A lysine sits in a loop of the target, a bacterial peptidoglycan binding-like domain-containing protein, between two isoleucines. The binder facing it is a nanobody, numbered sequentially along its chain rather than by an antibody scheme. Every structure and binding effect here is inferred by computation, not observed.

Target sequence: MSAYEHNSDKFGYLNLEDFEHVQKALSELGFDPGKIDGKDGPNTQKAVREFQASASIKIDGIVGPQTRQSLVEELDRRSQDEAAS

Starting nanobody: QVQLVESGGGSVQAGGSLRLSCAASGNTSSISSYGWFRQAPGKEREGVAALLPADGFTYYADSVKGRFTVSLDNAKNTVYLQMNSLKPEDTALYYCAADTPYYTPGDGGGSGWEYWGQGTQVTVSA

Here is the predicted structure of the unmutated complex.
Amino acid sequence: MSAYEHNSDKFGYLNLEDFEHVQKALSELGFDPGKIDGKDGPNTQKAVREFQASASIKIDGIVGPQTRQSLVEELDRRSQDEAAS
Amino acid sequence: QVQLVESGGGSVQAGGSLRLSCAASGNTSSISSYGWFRQAPGKEREGVAALLPADGFTYYADSVKGRFTVSLDNAKNTVYLQMNSLKPEDTALYYCAADTPYYTPGDGGGSGWEYWGQGTQVTVSA
């Protein structure tokens, strides 16, 4: 079981063990990672730090388990808020 | 080891300005990030702004970009949040927070940030 999977009509399927999907998740949430290519470049690192700040977690620019979990939680929340309206 | 004390909250009319202050004391050399957070009644706490002293990285939530500015006075170990063009939706309890480069084991339900102030209320009237 992966706690890092998300599936919804709004965002489609994302598995955040795949770094390209992490970049896509950041982009969908409004944090511009630059090129979505699966590579951890400077633009992606900046987007990660911006997301971490927004999620009230440690701002270290590292996509670890807590960052992946927070991304999934935010995707879930936004897909549910849309459906509830 | 670090204490944070907020001040500067209050009531203002829409369009007004306030400056929040957060005085840090104790082992302030260990701090790698400062942040401002807010929580409105019935909503989850959200990050508003952050500043990393080592390289000057700043973050602002989209809802406050262009209106709020975070800054640090190193000599006073004091972080500021200048809030301009205030709107009723900015009404919230505002918290100062600080974090270190080290992970805290067992953080099972709170934010990832280690030190928090008591909060200061900002109320913006229409």
């Amino acid at each position: 079981m992966s706690a890092y999977e998300h599936n919804s009509d709004k965002f489609g399927y994302l598995n955040l063990e795949d770094f390209e999907h992490v970049q896509k998740a950041l982009s969908e949430l409004g944090f511009d990672p630059g090129k979505i290519d699966g590579k951890d470049g400077p633009n992606t690192q900046k987007a990660v730090r911006e997301f971490q700040a927004s999620a009230s977690i440690k701002i270290d620019g590292i996509v670890g388990p807590q960052t992946r979990q927070s991304l999934v939680e935010e995707l879930d929340r936004r897909s549910q808020d849309e459906a509830a309206s | 080891q670090v204490q944070l004390v907020e001040s500067g909250g209050g009531s203002v009319q829409a369009g007004g300005s306030l400056r929040l202050s957060c005085a840090a004391s104790g082992n302030t050399s260990s701090i790698s990030s400062y942040g401002w957070f807010r929580q409105a009644p019935g909503k989850e706490r959200e990050g508003v702004a952050a500043l990393l002293p080592a390289d000057g990285f700043t973050y602002y939530a989209d809802s406050v970009k262009g209106r709020f500015t975070v800054s640090l006075d190193n000599a006073k170990n004091t972080v500021y949040l200048q809030m301009n063009s205030l709107k009723p939706e900015d009404t919230a309890l505002y918290y100062c927070a600080a974090d270190t480069p080290y992970y805290t084991p067992g953080d099972g339900g709170g934010s990832g940030w280690e030190y928090w102030g008591q909060g200061t209320q900002v109320t913006v009237s229409a």

Each step mutates the baseline, the best design so far. Mutations are always in the binder.

Q: Binder L52 in CDR2 rests against target I59, and D99 in CDR3 forms a salt bridge with the loop lysine, target K58. What do L52M and D99W do to binding?

A: They greatly weaken predicted binding, and no reliable pose emerges. Tryptophan cannot pair charges with lysine, a plausible cost, though L52M may contribute.

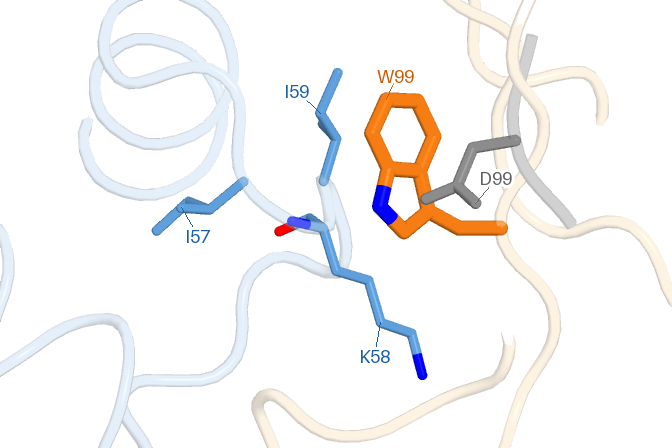
D99W near target I57, K58 and I59, with the old side chain gray, the new one orange and target residues blue. Only one of the repeated predictions is pictured each time, with dashes for its possible hydrogen bonds; the text counts only contacts that most of the models share.

Q: In CDR2, A50 grazes target I59, L52 packs against it, and Y59 lies on target helix residues E50, A53 and S54. What's the binding verdict on A50W, L52M and Y59R?

A: Unfavorable: far weaker predicted binding, with no dependable pose. Tryptophan may crowd the interface, while arginine gives up a flat packing surface.

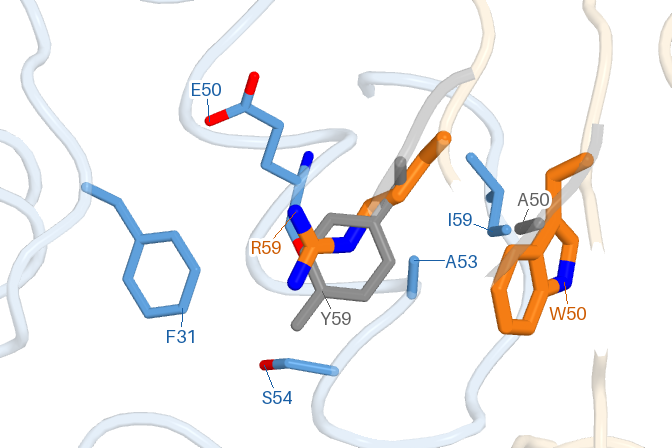
Y59R and A50W near target E50, A53, S54 and I59.

Q: In CDR3, G109 has no steady contact, and G112 brushes target S56, I57 and K58. How would G109S and G112P change the interaction?

A: They would strengthen it in the model, and this becomes the baseline. S109 hydrogen-bonds to target D60 and packs against I62. Binder S111 and W113 gain backbone pairing with target K58 and S56, and binder F57 reaches target I59. P112 makes little contact, but replacing flexible glycines may steady the loop.

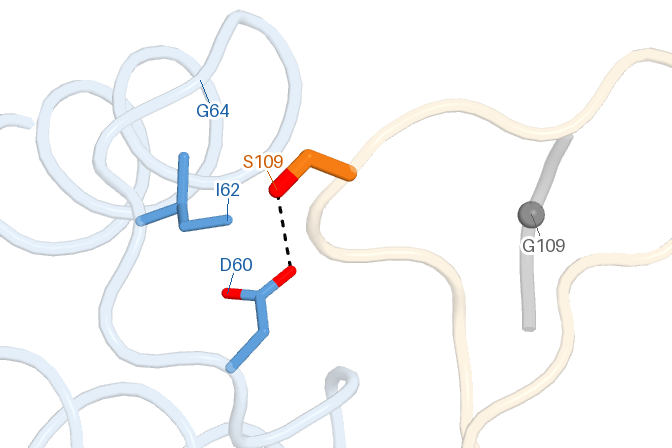
G109S near target D60, I62 and G64, with the old binder overlaid on the new pose.

Q: In CDR3, Y102 has a backbone hydrogen bond to target K58, and G106 has no steady partner. Is the Y102S, G106R variant worth pursuing?

A: No, it is predicted to bind worse. S102 only skims K58, and R106 finds no partner. Neighboring Y103 loses its hold on target K58 and D60, which may explain the drop.

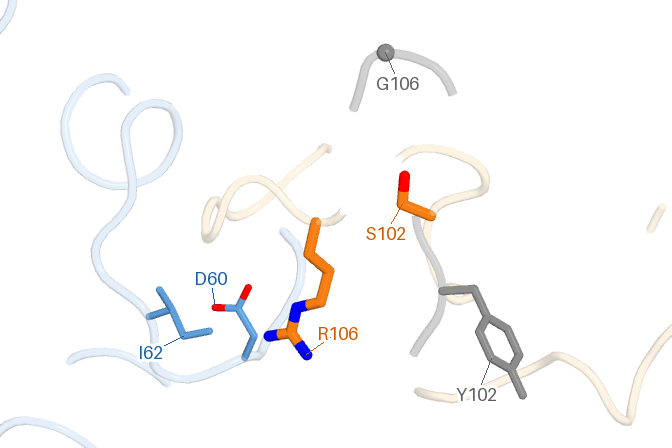
Y102S and G106R with target D60 and I62.

Q: T100 and Y102 both have backbone hydrogen bonds to target K58, while G106 and G108 lack steady contacts. Does combining T100P, Y102S, G106R and G108D make the binder bind better?

A: Yes, predicted binding goes up, and all four enter the baseline. P100 keeps the backbone bond, S102 and D108 pack against K58, and S109 and S111 gain hydrogen bonds to target Q66, although Y103 again lets go. Only T100P and G108D separate this from the previous step, so one or both make the difference. Proline may stiffen the loop, and aspartate may suit the nearby positive charge.

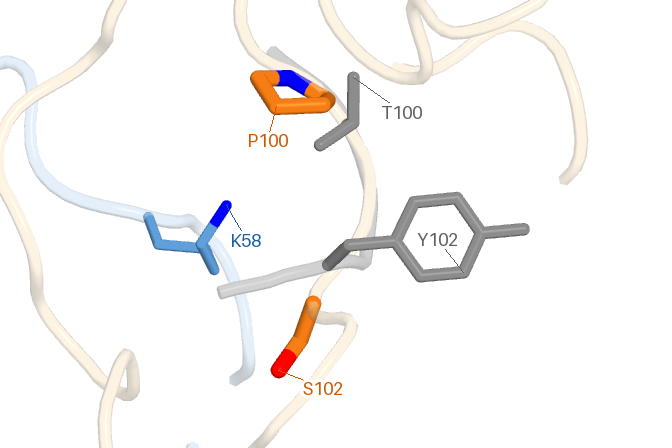
T100P and Y102S beside target K58.

Q: S102 packs against target K58, R106 has no steady contact, D107 brushes target Q66, and S109 bonds to target D60 and Q66. Would swapping in S102D, R106G, D107G and S109G be an upgrade?

A: No, a large predicted downgrade. D102 still touches K58 but brings its negative charge close to target D60. G109 loses the serine's bonds, and the D108 and S111 contacts with target K58 and Q66, respectively, disappear. Repulsion and a looser loop are both plausible causes.

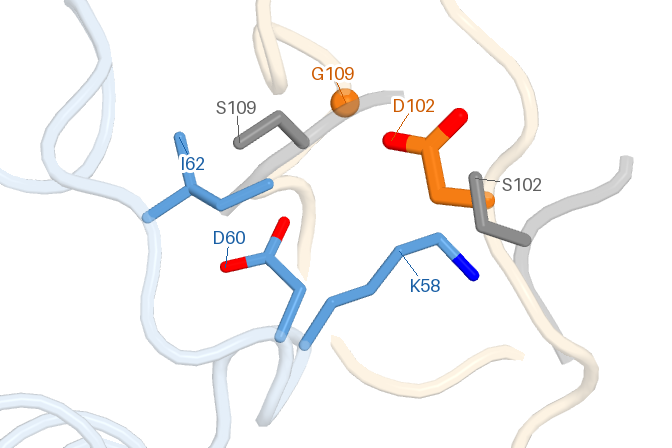
S109G and S102D near target K58, D60 and I62.

Q: T104 and P105 in CDR3 make no steady target contact. What do T104S and P105G do to binding?

A: Nothing notable; predicted binding holds steady, and the baseline stays. Neither new residue engages the target. D108 gains a salt bridge with target K58, perhaps offsetting the loss of S102's packing there and S111's bond to target Q66.

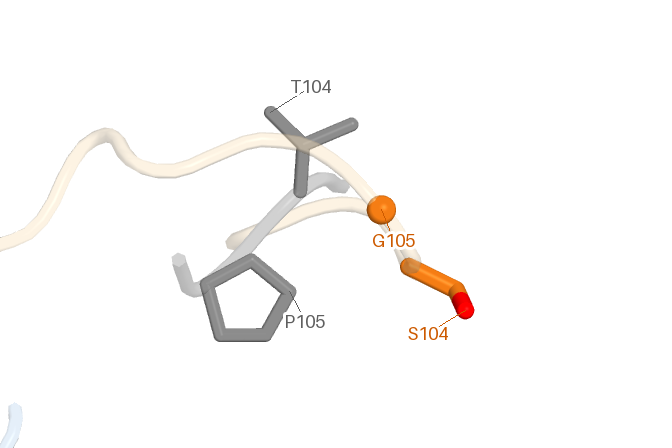
T104S and P105G, with the old binder overlaid on the new pose and no target residue close enough to draw.

Q: A54 in CDR2 and R106 lack steady contacts, S102 rests on target K58, and P112 grazes target S56, I57 and Q66. What's the verdict on A54D, S102D, R106G and P112G?

A: Unfavorable: much weaker predicted binding, with no trustworthy pose. D102 may again repel target D60, and G112 may loosen the loop.

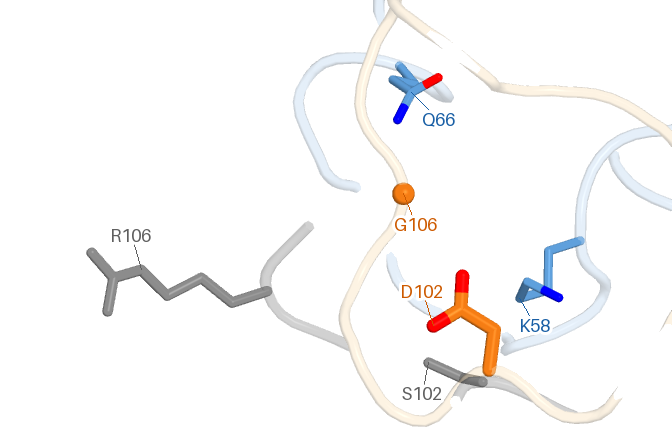
S102D and R106G overlaid on the earlier pose, with target K58 and Q66.

Q: D55 in CDR2 forms a salt bridge with target R49, and P100's backbone bonds to target K58. How would D55T and P100A change the interaction?

A: They would sharply weaken it in the model, leaving the pose uncertain. Threonine has no charge to offer R49, and alanine lacks proline's rigidity; either could matter.

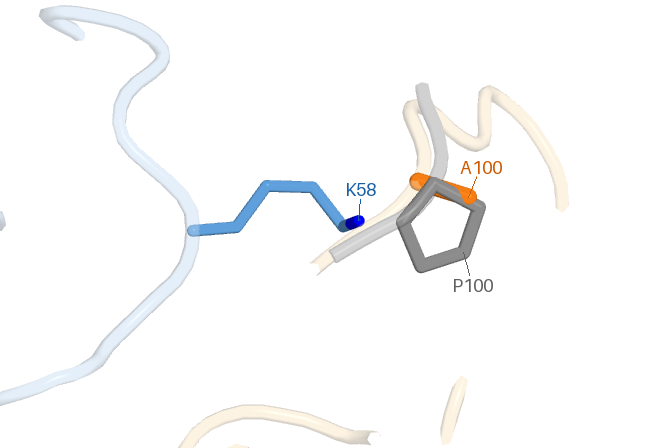
P100A overlaid on the earlier pose, beside target K58.

Q: D108 packs against target K58, while S111 pairs with that lysine's backbone and hydrogen-bonds to target Q66. Is the D108G, S111R variant worth pursuing?

A: No, it is predicted to bind far worse. G108 leaves K58 and only brushes target D60, I62, G64 and P65. R111 keeps the backbone pairing and reaches Q66 through a backbone bond. Removing an acid and adding a base probably suits the lysine's surroundings poorly.

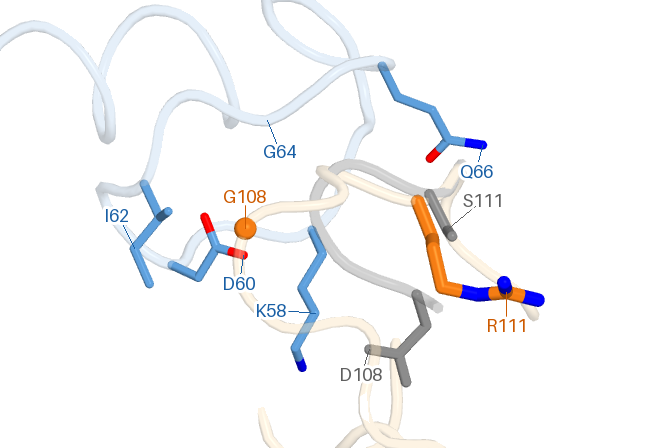
S111R and D108G near target K58, D60, I62 and Q66.

Q: G110 lies lightly against target I57, K58, D60, Q66 and T67. W113 covers target S56, I57 and I59 and bonds to the backbones of S56 and I57. Do G110N and W113A improve binding?

A: No, predicted binding falls steeply, with no reliable pose. Alanine removes a broad aromatic surface, and asparagine may not fit where glycine does.

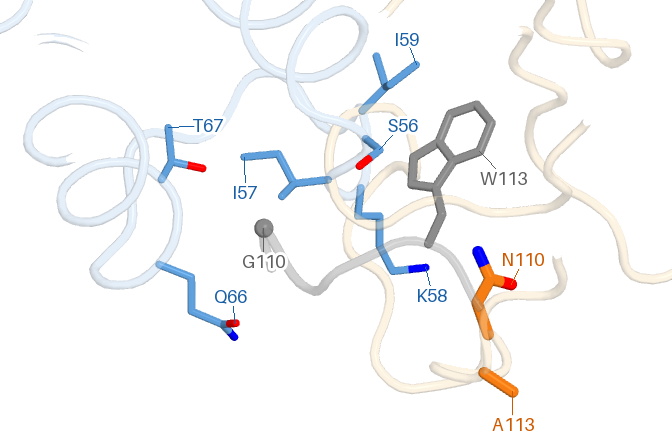
W113A and G110N overlaid on the earlier pose, near target S56, I57, K58, I59 and Q66.

Q: L52 packs against target I59, D55 pairs with target R49, and G110 skims the region around target K58. Would L52F, D55H and G110H be an upgrade?

A: No, a large predicted downgrade, and the binder docks differently. F52 now meets target E50 and A53, H55 packs against target F31 and bonds to E50, and H110 has no steady contact. Added bulk and the lost salt bridge may disfavor the original fit.

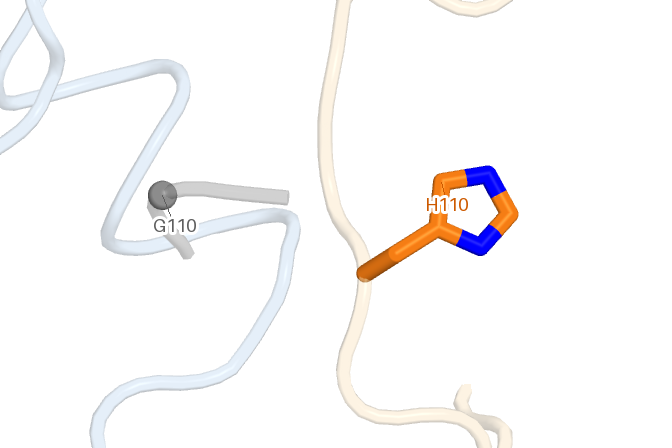
G110H, with the old binder overlaid on the new pose and no target residue close enough to draw.

Q: Y34 in CDR1 has no steady contact, P100 and S102 meet target K58, and S109 bonds to target D60 and Q66. What do Y34M, P100T, S102Y and S109G do to binding?

A: They weaken predicted binding. Y103 regains target K58 and D60, but G109 loses its hydrogen bonds, S111 releases target Q66, and D108 shifts from K58 to target P65. The baseline's loop arrangement appears to be worth more than the recovered tyrosine contacts.

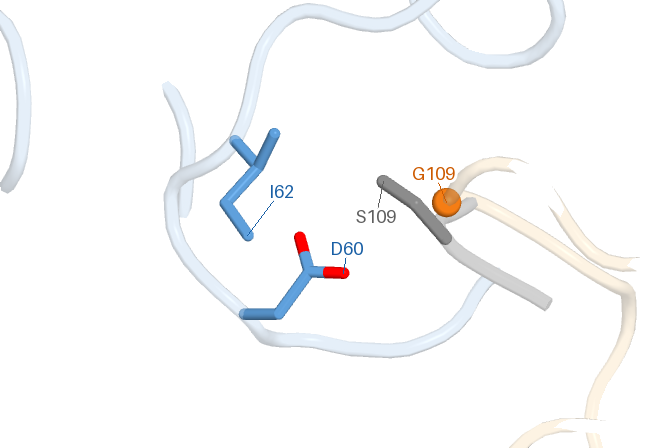
S109G near target D60 and I62.

Q: A50 grazes target A53 and I59, and binder F57 packs against target R49, E50 and I59. D99 pairs with target K58, and W113 covers target S56, I57 and I59. What's the verdict on A50N, F57Y, D99E and W113I?

A: Unfavorable: far weaker predicted binding, in a different pose. N50 and E99 both engage target R49, Y57 has no steady contact, and I113 merely brushes target N43. Even conservative swaps may upset a close fit, though losing the tryptophan ring could be the main cost.

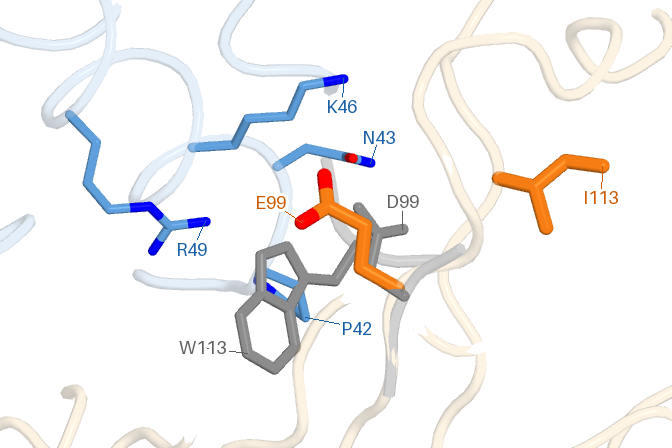
W113I and D99E near target P42, N43, K46 and R49, with the old binder overlaid on the new pose.

Q: L52 and F57 both pack against target I59, while G110 and P112 lightly touch target I57 and its neighbors. How would L52R, F57V, G110Q and P112T change the interaction?

A: They are expected to weaken it greatly, and no convincing pose remains. A charge beside I59 and a smaller side chain at binder position 57 could both spoil the hydrophobic packing.

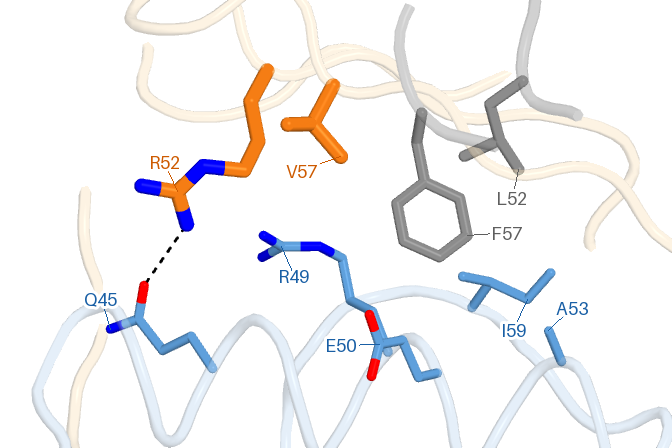
F57V and L52R near target R49, E50, A53 and I59.

Q: L52 and F57 share target I59, S102 rests on target K58, and G110 skims that same loop. Is the L52F, F57S, S102Y, G110M variant worth pursuing?

A: No, it is predicted to bind much worse, without a dependable pose. Serine strips away an aromatic contact, while F52 and M110 may be too bulky.

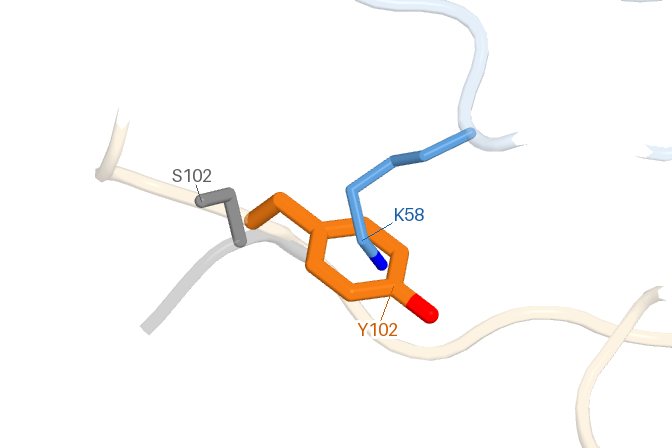
S102Y overlaid on the earlier pose, beside target K58.

Q: A54 and E114 lack steady contacts, while W113 covers target S56, I57 and I59 and bonds to the backbone of I57. Do A54D, W113F and E114Q improve binding?

A: Yes, predicted binding goes up, and this becomes the baseline. F113 keeps the packing and the backbone pairing with S56 but loses the bond to I57, suggesting that aromatic packing matters more than that bond. D54 and Q114 make no steady contact, so the contacts do not explain the gain.

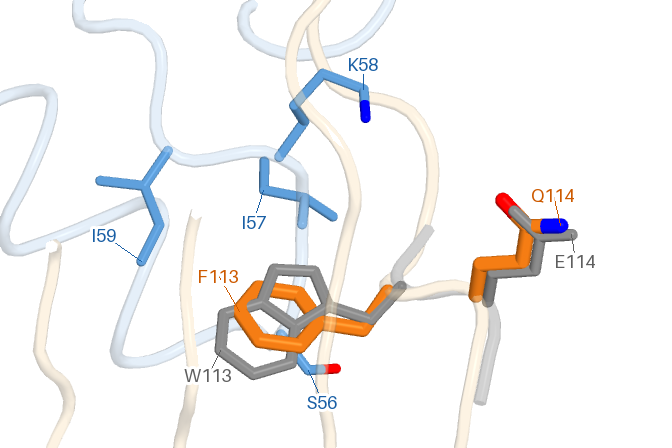
W113F and E114Q near target S56, I57, K58 and I59.

Q: Binder F57 packs against target R49, E50 and I59, D108 against target K58, and F113 against target S56, I57 and I59. Would F57E, D108M and F113Y be an upgrade?

A: No, a large predicted downgrade, with no reliable pose. Glutamate replaces a ring with a negative charge near target E50, and methionine removes an acid near K58. The tyrosine's share is unclear.

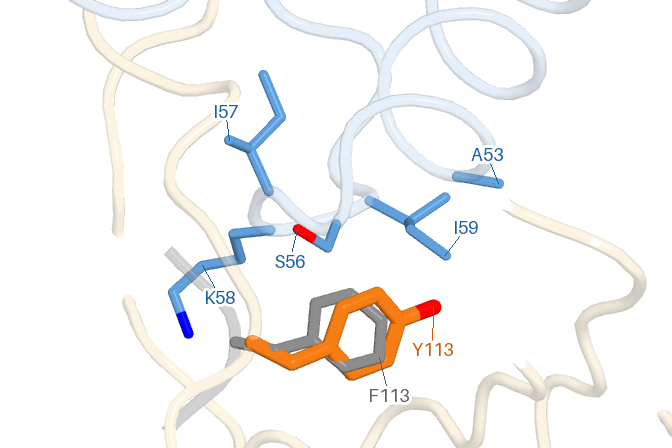
F113Y overlaid on the earlier pose, near target A53, S56, I57 and I59.

Q: L52 rests on target I59, D99 forms a salt bridge with target K58, and P112 grazes target S56, I57 and Q66. What do L52F, D99H and P112I do to binding?

A: They greatly weaken predicted binding and leave the pose uncertain. Histidine is a poor substitute for an acid facing lysine, and the other mutations may disturb packing and loop shape.

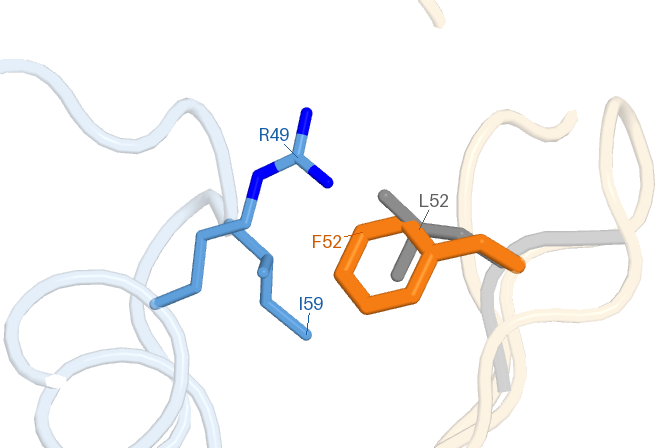
L52F overlaid on the earlier pose, near target R49 and I59.

The best design overall carries A54D, T100P, Y102S, G106R, G108D, G109S, G112P, W113F and E114Q. It is predicted to bind far better than the start, with a confidently modelled interface.

Final nanobody: QVQLVESGGGSVQAGGSLRLSCAASGNTSSISSYGWFRQAPGKEREGVAALLPDDGFTYYADSVKGRFTVSLDNAKNTVYLQMNSLKPEDTALYYCAADPPSYTPRDDSGSPFQYWGQGTQVTVSA

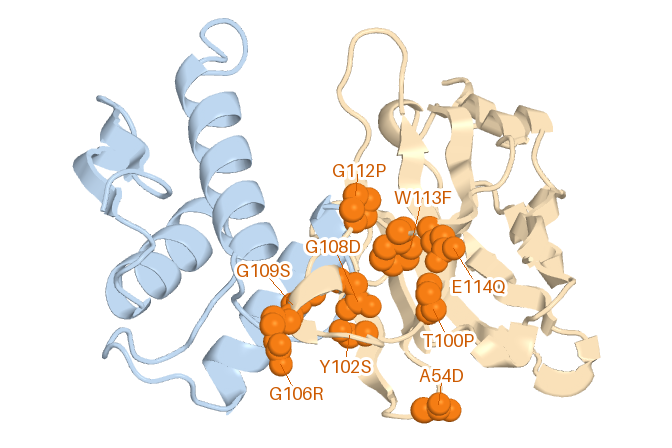
The final complex, with the target pale blue, the binder pale orange and side chains that differ from the start as orange spheres.

The predictions favor a CDR3 that surrounds target K58, with an aspartate at 99 for the salt bridge, backbone bonds from P100 and S111, and packing from S102 and D108. Small polar serines at 109 and 111 serve target D60 and Q66, while prolines at 100 and 112 may hold the loop's shape. An aromatic ring at 113, phenylalanine or tryptophan, covers target S56, I57 and I59. In CDR2, the favored designs keep hydrophobic L52 and F57 against target I59, acidic D55 against target R49, and aromatic Y59 on the helix. Framework F37 and W116 add packing against target S56.

The predictions argue against removing the acids that face target K58 and R49, placing an acid at binder position 102 near target D60, enlarging G110, replacing L52, or losing the rings at 57 and 113. Because every step changes several residues together, these preferences are inferences from combinations of mutations.